Antibody variants against the Q9VR94 protein

A lone tryptophan, on a helix near the N terminus of the protein with UniProt accession Q9VR94, is the landmark of this binding site. The site also takes in charged helical surfaces and a largely hydrophobic C-terminal loop. The binder is an antibody Fv with chains VH and VL. All structures and binding effects described here are inferred by computation, not observed in experiments.

Target sequence: GVTEEQMWSAGKLMRDVCLPKYPKVSVEVADNIRNGDIPNSKDTNCYINCILEMMQAIKKGKFQLESTLKQMDIMLPDSYKDEYRKGINLCKDSTVGLKNAPNCDPAHALLSCLKNNIKVFVFP

Starting design: VH: QVQLQESGPGLVKPSETLSLTCTVSGFSISDYYVHWVRQAPGKGLEWLGVISWKGKTRYNTPFTSRLTISVDTSKNQFSLKLSSVTAADTAVYYCARQLWYSFDHWGQGTLVTVSS VL: EIVLTQSPDFQSVTPKEKVTITCRASQSIGSFIHWYQQKPDQSPKLLIKYASKSFSGIPSRFSGSGSGTDFTLTINSLEAEDAATYYCQQSSSKPYTFGQGTKLEIK

This is the structural model for those sequences.
């Protein structure tokens, strides 16, 4: 299965692609988001959206439940899978009604829900 | 396999600069956070600082005026300089790699004694 | 700065007994606590990460629990080789900090 080093390398690549697109999001802010401090601003929400789109978890503001579950089975170490599967399913409706909301609100809602429902929460 | 190794002089005179190098293998220092931690004899662990893969540093508060952490990516090495040392800086110095949230690999440590 | 307070500072224990070490954080740190074992004259070794996840190769007798401010490391059947000093460490915010350590000795 996938190692934690492989998971880290994939996450680093996603951050290296997405963070430069949002210059108002500092490395420190990105690190805080990874640790579960998820602010609610346009720049941070859209940075999160960029990451989630690369993970195929969100598309045009809609949570991609089936794609996310498939990606989790492929991309996470086995010891993470049961907790993630449960948390992902608890968040299936987190973006309902937010598809056209401004400021990348669906990304904020999805990540906040995942953080609250996954104890071993890893984010790039 | 991942390895870290500290090196440098074991004896430093008071008021001089302590200088150590951490040489790593099995990973690139430009891909991970790398840290310095020290332990005075018979005491606990004290975090000194970190350098990110983008070169940004953060130092523990008591050390901000005396500590420099730097990286040489071509040699897969990072270094520590601690200026104006006193006997209180006598410690075993460790370098460590951060993977995600924790320090998954540590060097063997090197004892540095500050004495006349 | 987040202060981590371990309890006890020292414990003399009999093999095969259950040992519990606690770590309390001065503010909430979620699950961003990690446990290290340090034997005499050795570097620290990671045991438990993210409060409850065992690091690779760690014997199953070691487990961790807790979230928020109160965390526990448990050794369910102590072996003689477990005589060491144990440290908790938080990674919730910089500066990263360690607890003061808990030394376990074998009776």
């Amino acid at each position: 299965g996938v190692t934690e080093e492989q998971m880290w390398s994939a996450g680093k690549l996603m951050r290296d692609v997405c963070l430069p697109k949002y210059p108002k999001v500092s490395v420190e802010v990105a690190d805080n988001i990874r640790n579960g401090d998820i602010p609610n601003s346009k720049d941070t929400n859209c940075y999160i959206n960029c990451i989630l789109e690369m993970m195929q978890a969100i598309k045009k503001g809609k949570f991609q439940l089936e794609s996310t579950l498939k990606q989790m089975d492929i991309m996470l170490p086995d010891s993470y899978k049961d907790e993630y599967r449960k948390g992902i399913n608890l968040c299936k409706d987190s973006t309902v009604g937010l598809k056209n909301a401004p400021n990348c609100d669906p990304a904020h809602a999805l990540l906040s829900c995942l953080k609250n429902n996954i104890k071993v929460f890893v984010f790039p | 396999q991942v390895q870290l190794q500290e090196s440098g002089p074991g004896l430093v005179k008071p008021s001089e600069t302590l200088s150590l190098t951490c040489t790593v293998s099995g990973f690139s220092i430009s891909d991970y956070y790398v840290h310095w931690v020290r332990q005075a004899p018979g005491k606990g662990l004290e975090w000194l600082g970190v350098i990110s893969w983008k070169g940004k540093t953060r130092y523990n508060t008591p050390f901000t005026s005396r500590l420099t952490i730097s990286v040489d990516t071509s040699k897969n090495q990072f270094s520590l300089k601690l200026s104006s040392v006193t006997a209180a800086d006598t410690a075993v110095y460790y370098c460590a790699r951060q993977l995600w949230y924790s320090f998954d690999h540590w060097g063997q440590g090197t004892l540095v004694t500050v004495s006349s | 700065e987040i202060v981590l307070t371990q309890s006890p500072d020292f414990q003399s224990v009999t093999p095969k007994e259950k040992v519990t070490i606690t770590c309390r954080a001065s503010q909430s740190i979620g699950s961003f606590i990690h446990w290290y074992q340090q034997k005499p004259d050795q570097s620290p070794k990671l045991l438990i990460k993210y409060a409850s996840k065992s690091f690779s190769g760690i014997p199953s007798r070691f487990s961790g629990s807790g979230s928020g401010t109160d965390f526990t490391l448990t050794i369910n059947s102590l072996e003689a080789e477990d005589a060491a000093t144990y440290y908790c460490q938080q990674s919730s915010s910089k500066p990263y900090t360690f607890g003061q350590g808990t030394k376990l000795e074998i009776k």

Residues are numbered sequentially along each chain, not by an antibody convention. In the starting model, VH Tyr32, Tyr33, Trp53, Leu99 and Trp100 gather around target Trp8. VH Trp100 and Tyr101 also reach the target's C-terminal loop, while VH Arg97 and VL Lys49 form salt bridges with target Glu5 and Glu4, respectively.

1. The predicted affinity of the variant with VH Y101D and VL S91E comes out far behind that of the starting design. VH Tyr101, in CDR-H3, normally rests against target Arg34 and Val122 and hydrogen-bonds to the Phe121 backbone. The backbone of VL Ser91, in CDR-L3, bonds to target Asn35. The variant yields no reliable bound structure, so its contacts are unknown and neither change can be singled out. Both are dropped.

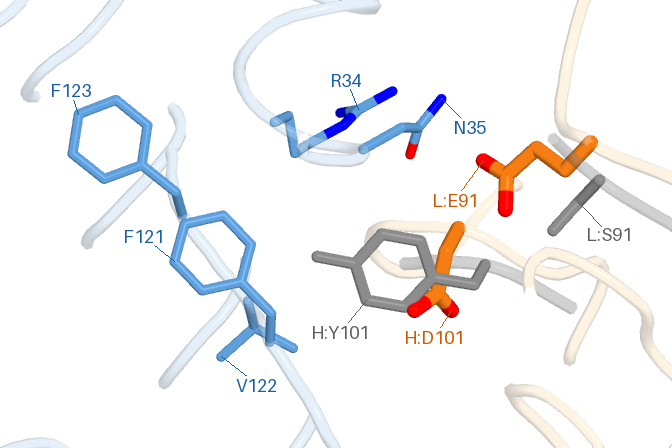
VH Y101D and VL S91E near target Arg34, Asn35 and Phe121 to Phe123, with old side chains gray, new ones orange and target residues blue. Here and below, any dashes link polar atoms that lie close in one sampled model; some don't hold up in repeat predictions, and the text doesn't count them.

2. The variant combining VH Y32D and VH Y101D is modelled as a far worse binder than the starting design, which stays. It removes the CDR-H1 ring lying against target Trp8 as well as the CDR-H3 ring, and cannot be placed on the target with confidence. Both variants containing Y101D fare badly, suggesting that a small carboxylate cannot replace this aromatic packing, although the change is never tested alone.

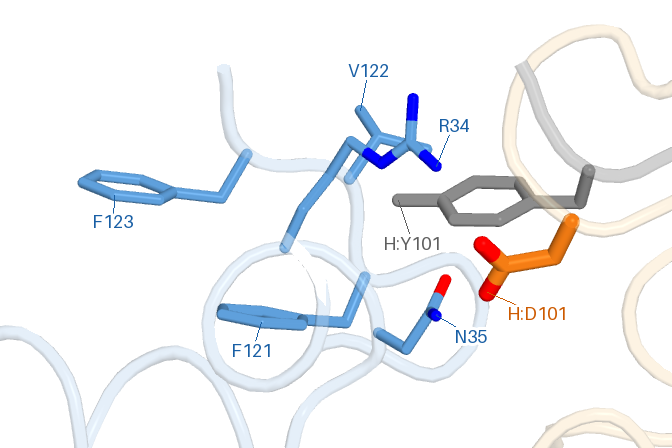
VH Y101D with target Arg34, Asn35, Phe121, Val122 and Phe123.

3. Carrying VH Q98E, the binder is expected to attach more firmly. In CDR-H3, glutamine only grazes target Arg34, whereas glutamate forms a salt bridge with it. Adding a complementary charge at the same side-chain length probably explains the gain. Nearby, VH Trp100 picks up packing against target Glu4 and Pro124, though VH Tyr101 loses its bond to the target's Phe121 backbone. This becomes the best design so far.

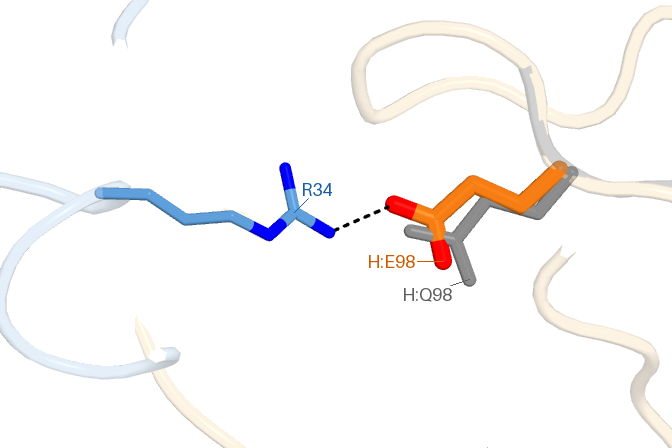
VH Q98E with target Arg34.

4. The computed outcome of VH K54H is essentially no change in target engagement. This CDR-H2 lysine just brushes target Asp16, while histidine settles against target Val27. VL Tyr50 gains contacts with the target's C-terminal loop, but VH Trp53 no longer packs against target Arg15. The gains and losses may cancel, and lysine is kept.

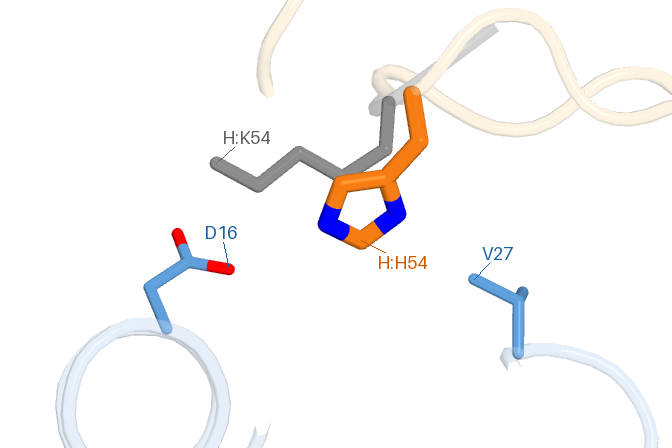
VH K54H with target Asp16 and Val27.

5. Set against the best design so far, the predicted affinity of VH W53Y comes out about even. The CDR-H2 tryptophan covers target Trp8, Lys12 and Arg15 and hydrogen-bonds to Asp16. Tyrosine keeps only the Trp8 and Lys12 packing. VH Glu98 loses its salt bridge, but VH Lys54 forms one with target Asp16, perhaps compensating. The change is not adopted.

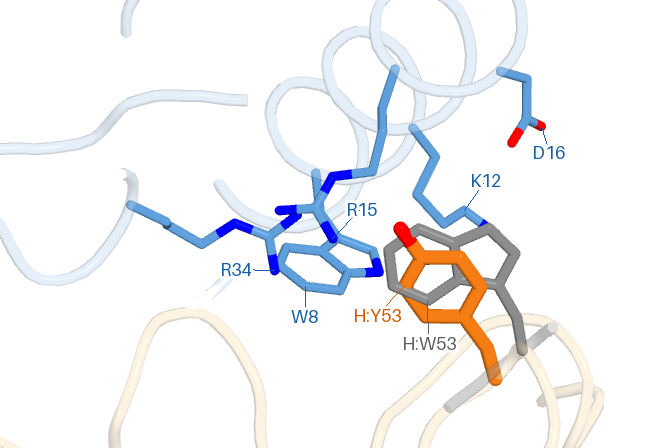
VH W53Y with target Trp8, Lys12, Arg15, Asp16 and Arg34.

6. The VH K54N variant is predicted to be a far worse binder than the best design so far. Asparagine trades a marginal contact with target Asp16 for an equally marginal one with Val27. Elsewhere, VH Glu98 loses its bridge to target Arg34, and VH Trp100 leaves target Pro124. Both losses are tolerated with W53Y, so the contacts do not fully explain a drop this large. The variant is set aside.

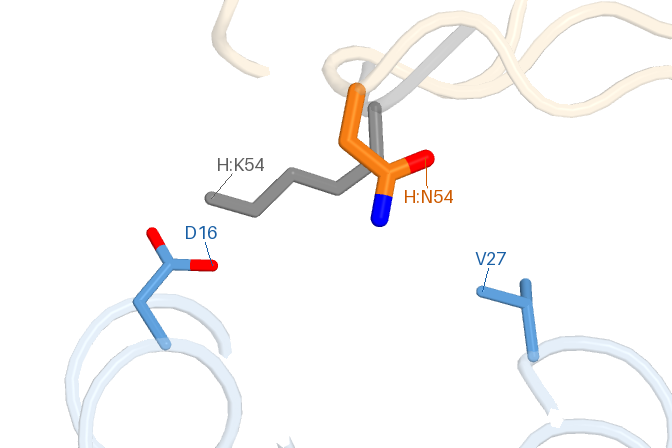
VH K54N with target Asp16 and Val27.

7. With VH E98S, the binder is expected to hold the target far less firmly. No trustworthy complex emerges, but serine is short and neutral and cannot reproduce the salt bridge to target Arg34. Together with the glutamine comparison, this suggests that charge, and possibly reach, matters here. Glutamate stays.

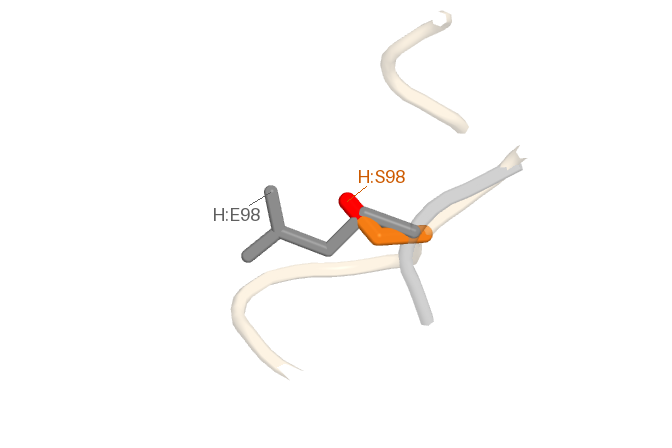
VH E98S, with the previous binder superimposed on the new pose and no target residue near enough to draw.

8. The modelled effect of VH K54Q on target engagement is an improvement. Where lysine hardly reaches target Asp16, glutamine hydrogen-bonds to Arg15 and lies against Val27. Histidine also meets Val27 without benefit, so the hydrogen bond may make the difference, with asparagine's amide presumably too short to form it. K54Q is carried forward alongside Q98E.

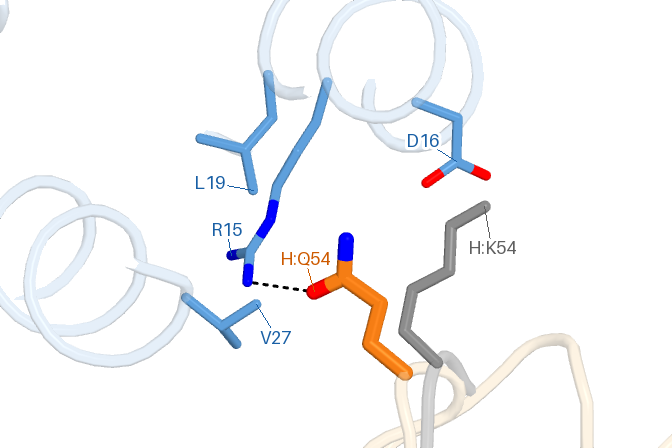
VH K54Q with target Arg15, Asp16, Leu19 and Val27.

9. In computed affinity, the variant with VH L99N and VL Y50K falls behind the best design so far. The CDR-H3 leucine fits against target Glu4, Glu5 and Trp8, which asparagine merely skims. In CDR-L2, lysine replaces tyrosine's packing against target Val120 and Val122 with a hydrogen bond to the Phe121 backbone. Lost nonpolar contact at either position could be responsible, and neither change is kept.

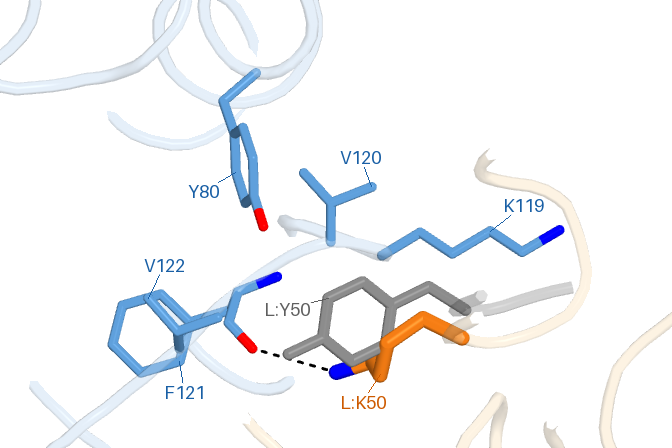
VL Y50K with target Tyr80 and Lys119 to Val122.

10. Pairing VH L99R with VL Y50H gives a far worse predicted binder than the best design so far. The same packing against target Trp8 and the two valines is at stake, but the new complex is too uncertain to interpret. Arginine might seem suited to target Glu4 and Glu5, yet it may fit poorly beside Trp8. This pair alone cannot separate the effects, and it is discarded.

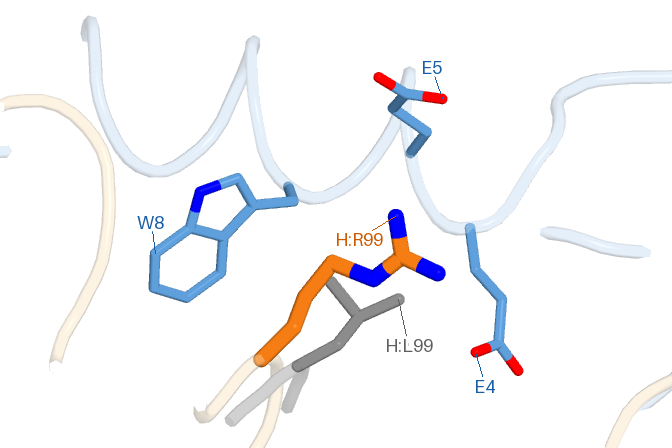
VH L99R with target Glu4, Glu5 and Trp8.

11. Carrying VH S52Y and VL Y50H, the binder is predicted to attach more firmly. In CDR-H2, serine scarcely meets target Val27, whereas tyrosine packs against target Val27 and Asp31 and hydrogen-bonds to Glu28. VL His50 keeps contact with target Val120 but not Val122. VL Lys94 gains a salt bridge to target Asp31, while VH Gln54 loses its bond to target Arg15. The tyrosine plausibly fills unused space, but the credit belongs to the pair, and both are kept. Histidine's acceptability here also casts suspicion on L99R in the previous variant.

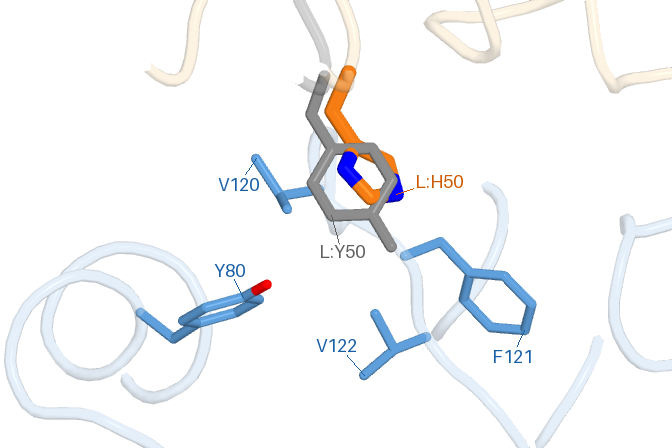
VL Y50H with target Tyr80, Val120, Phe121 and Val122.

12. VH Q54Y leaves predicted engagement of the target about the same. Glutamine now packs only against target Val27, while tyrosine lies along Arg15 and Asp16 and hydrogen-bonds to the latter's side chain and backbone. However, VH Trp53 loses its own bond to that aspartate, and VH Asp31 loses its salt bridge to target Lys12. The new contacts seem to replace existing ones, and glutamine stays.

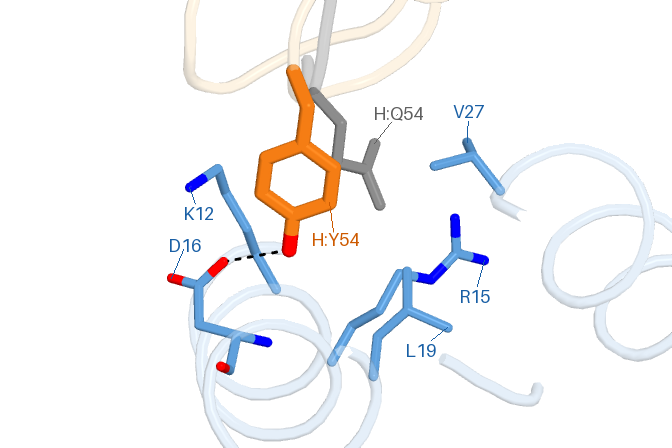
VH Q54Y with target Lys12, Arg15, Asp16, Leu19 and Val27.

13. The modelled affinity of VH Y33M comes out roughly level with the best design so far. The CDR-H1 tyrosine packs against target Trp8 and Asp31 and hydrogen-bonds to target Arg15 and Asp31. Methionine gives up those bonds but contacts target Trp8 and Arg34, suggesting that covering the tryptophan matters more than having a hydroxyl. Tyrosine is retained.

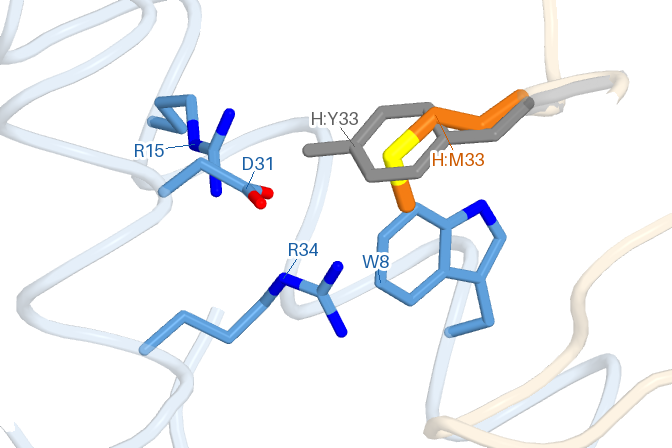
VH Y33M with target Trp8, Arg15, Asp31 and Arg34.

14. The variant with VH L99M and VL S92L is computed to be a far worse binder than the best design so far. It replaces the leucine beside target Trp8 and a CDR-L3 serine that lightly touches target Asn35. Methionine may lack the necessary shape, or the new leucine may crowd the interface, but without a dependable bound model the cause remains open. Neither change is kept.

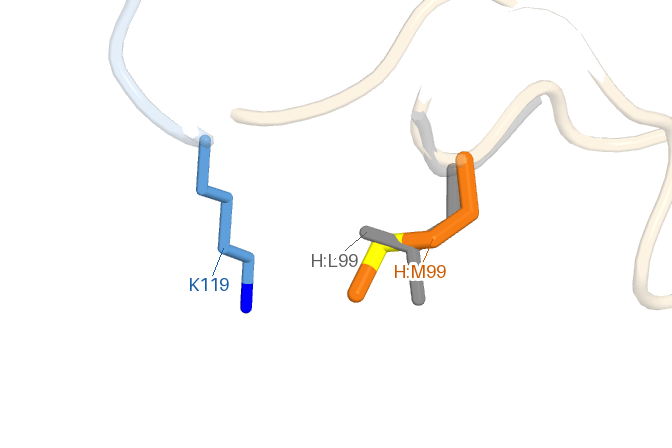
VH L99M with target Lys119, the previous binder superimposed on the new pose.

The best design overall is variant 11, which carries VH S52Y, K54Q and Q98E together with VL Y50H. It is predicted to bind far better than the starting design, and its interface is modelled with confidence.

Final design: VH: QVQLQESGPGLVKPSETLSLTCTVSGFSISDYYVHWVRQAPGKGLEWLGVIYWQGKTRYNTPFTSRLTISVDTSKNQFSLKLSSVTAADTAVYYCARELWYSFDHWGQGTLVTVSS VL: EIVLTQSPDFQSVTPKEKVTITCRASQSIGSFIHWYQQKPDQSPKLLIKHASKSFSGIPSRFSGSGSGTDFTLTINSLEAEDAATYYCQQSSSKPYTFGQGTKLEIK

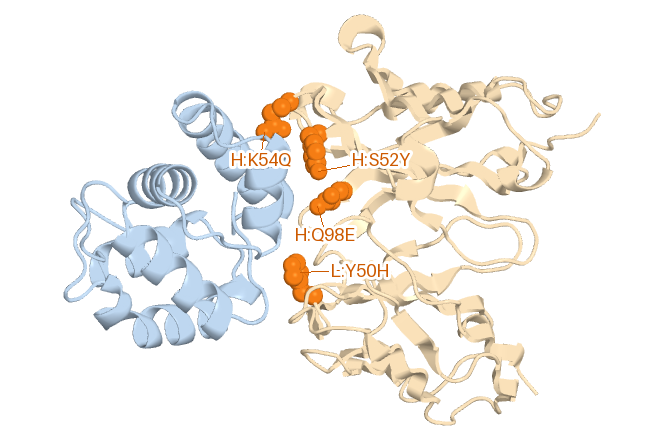
The whole final complex, with the target pale blue, the binder pale orange and side chains that differ from the start as orange spheres.

The predictions favor a binder that surrounds target Trp8 with large hydrophobic side chains at VH 32, 33, 53, 99 and 100, with VH Trp100 and Tyr101 extending to the C-terminal loop. Methionine is tolerated at VH 33 and tyrosine at VH 53. Around this core, they favor glutamate at VH 98 to pair with target Arg34, glutamine or tyrosine at VH 54, and tyrosine at VH 52 combined with histidine at VL 50. They disfavor the short polar side chains serine at VH 98 and asparagine at VH 54. On the evidence of paired changes only, they also argue against replacing VH Leu99 or exchanging VH Tyr32 or Tyr101 for aspartate.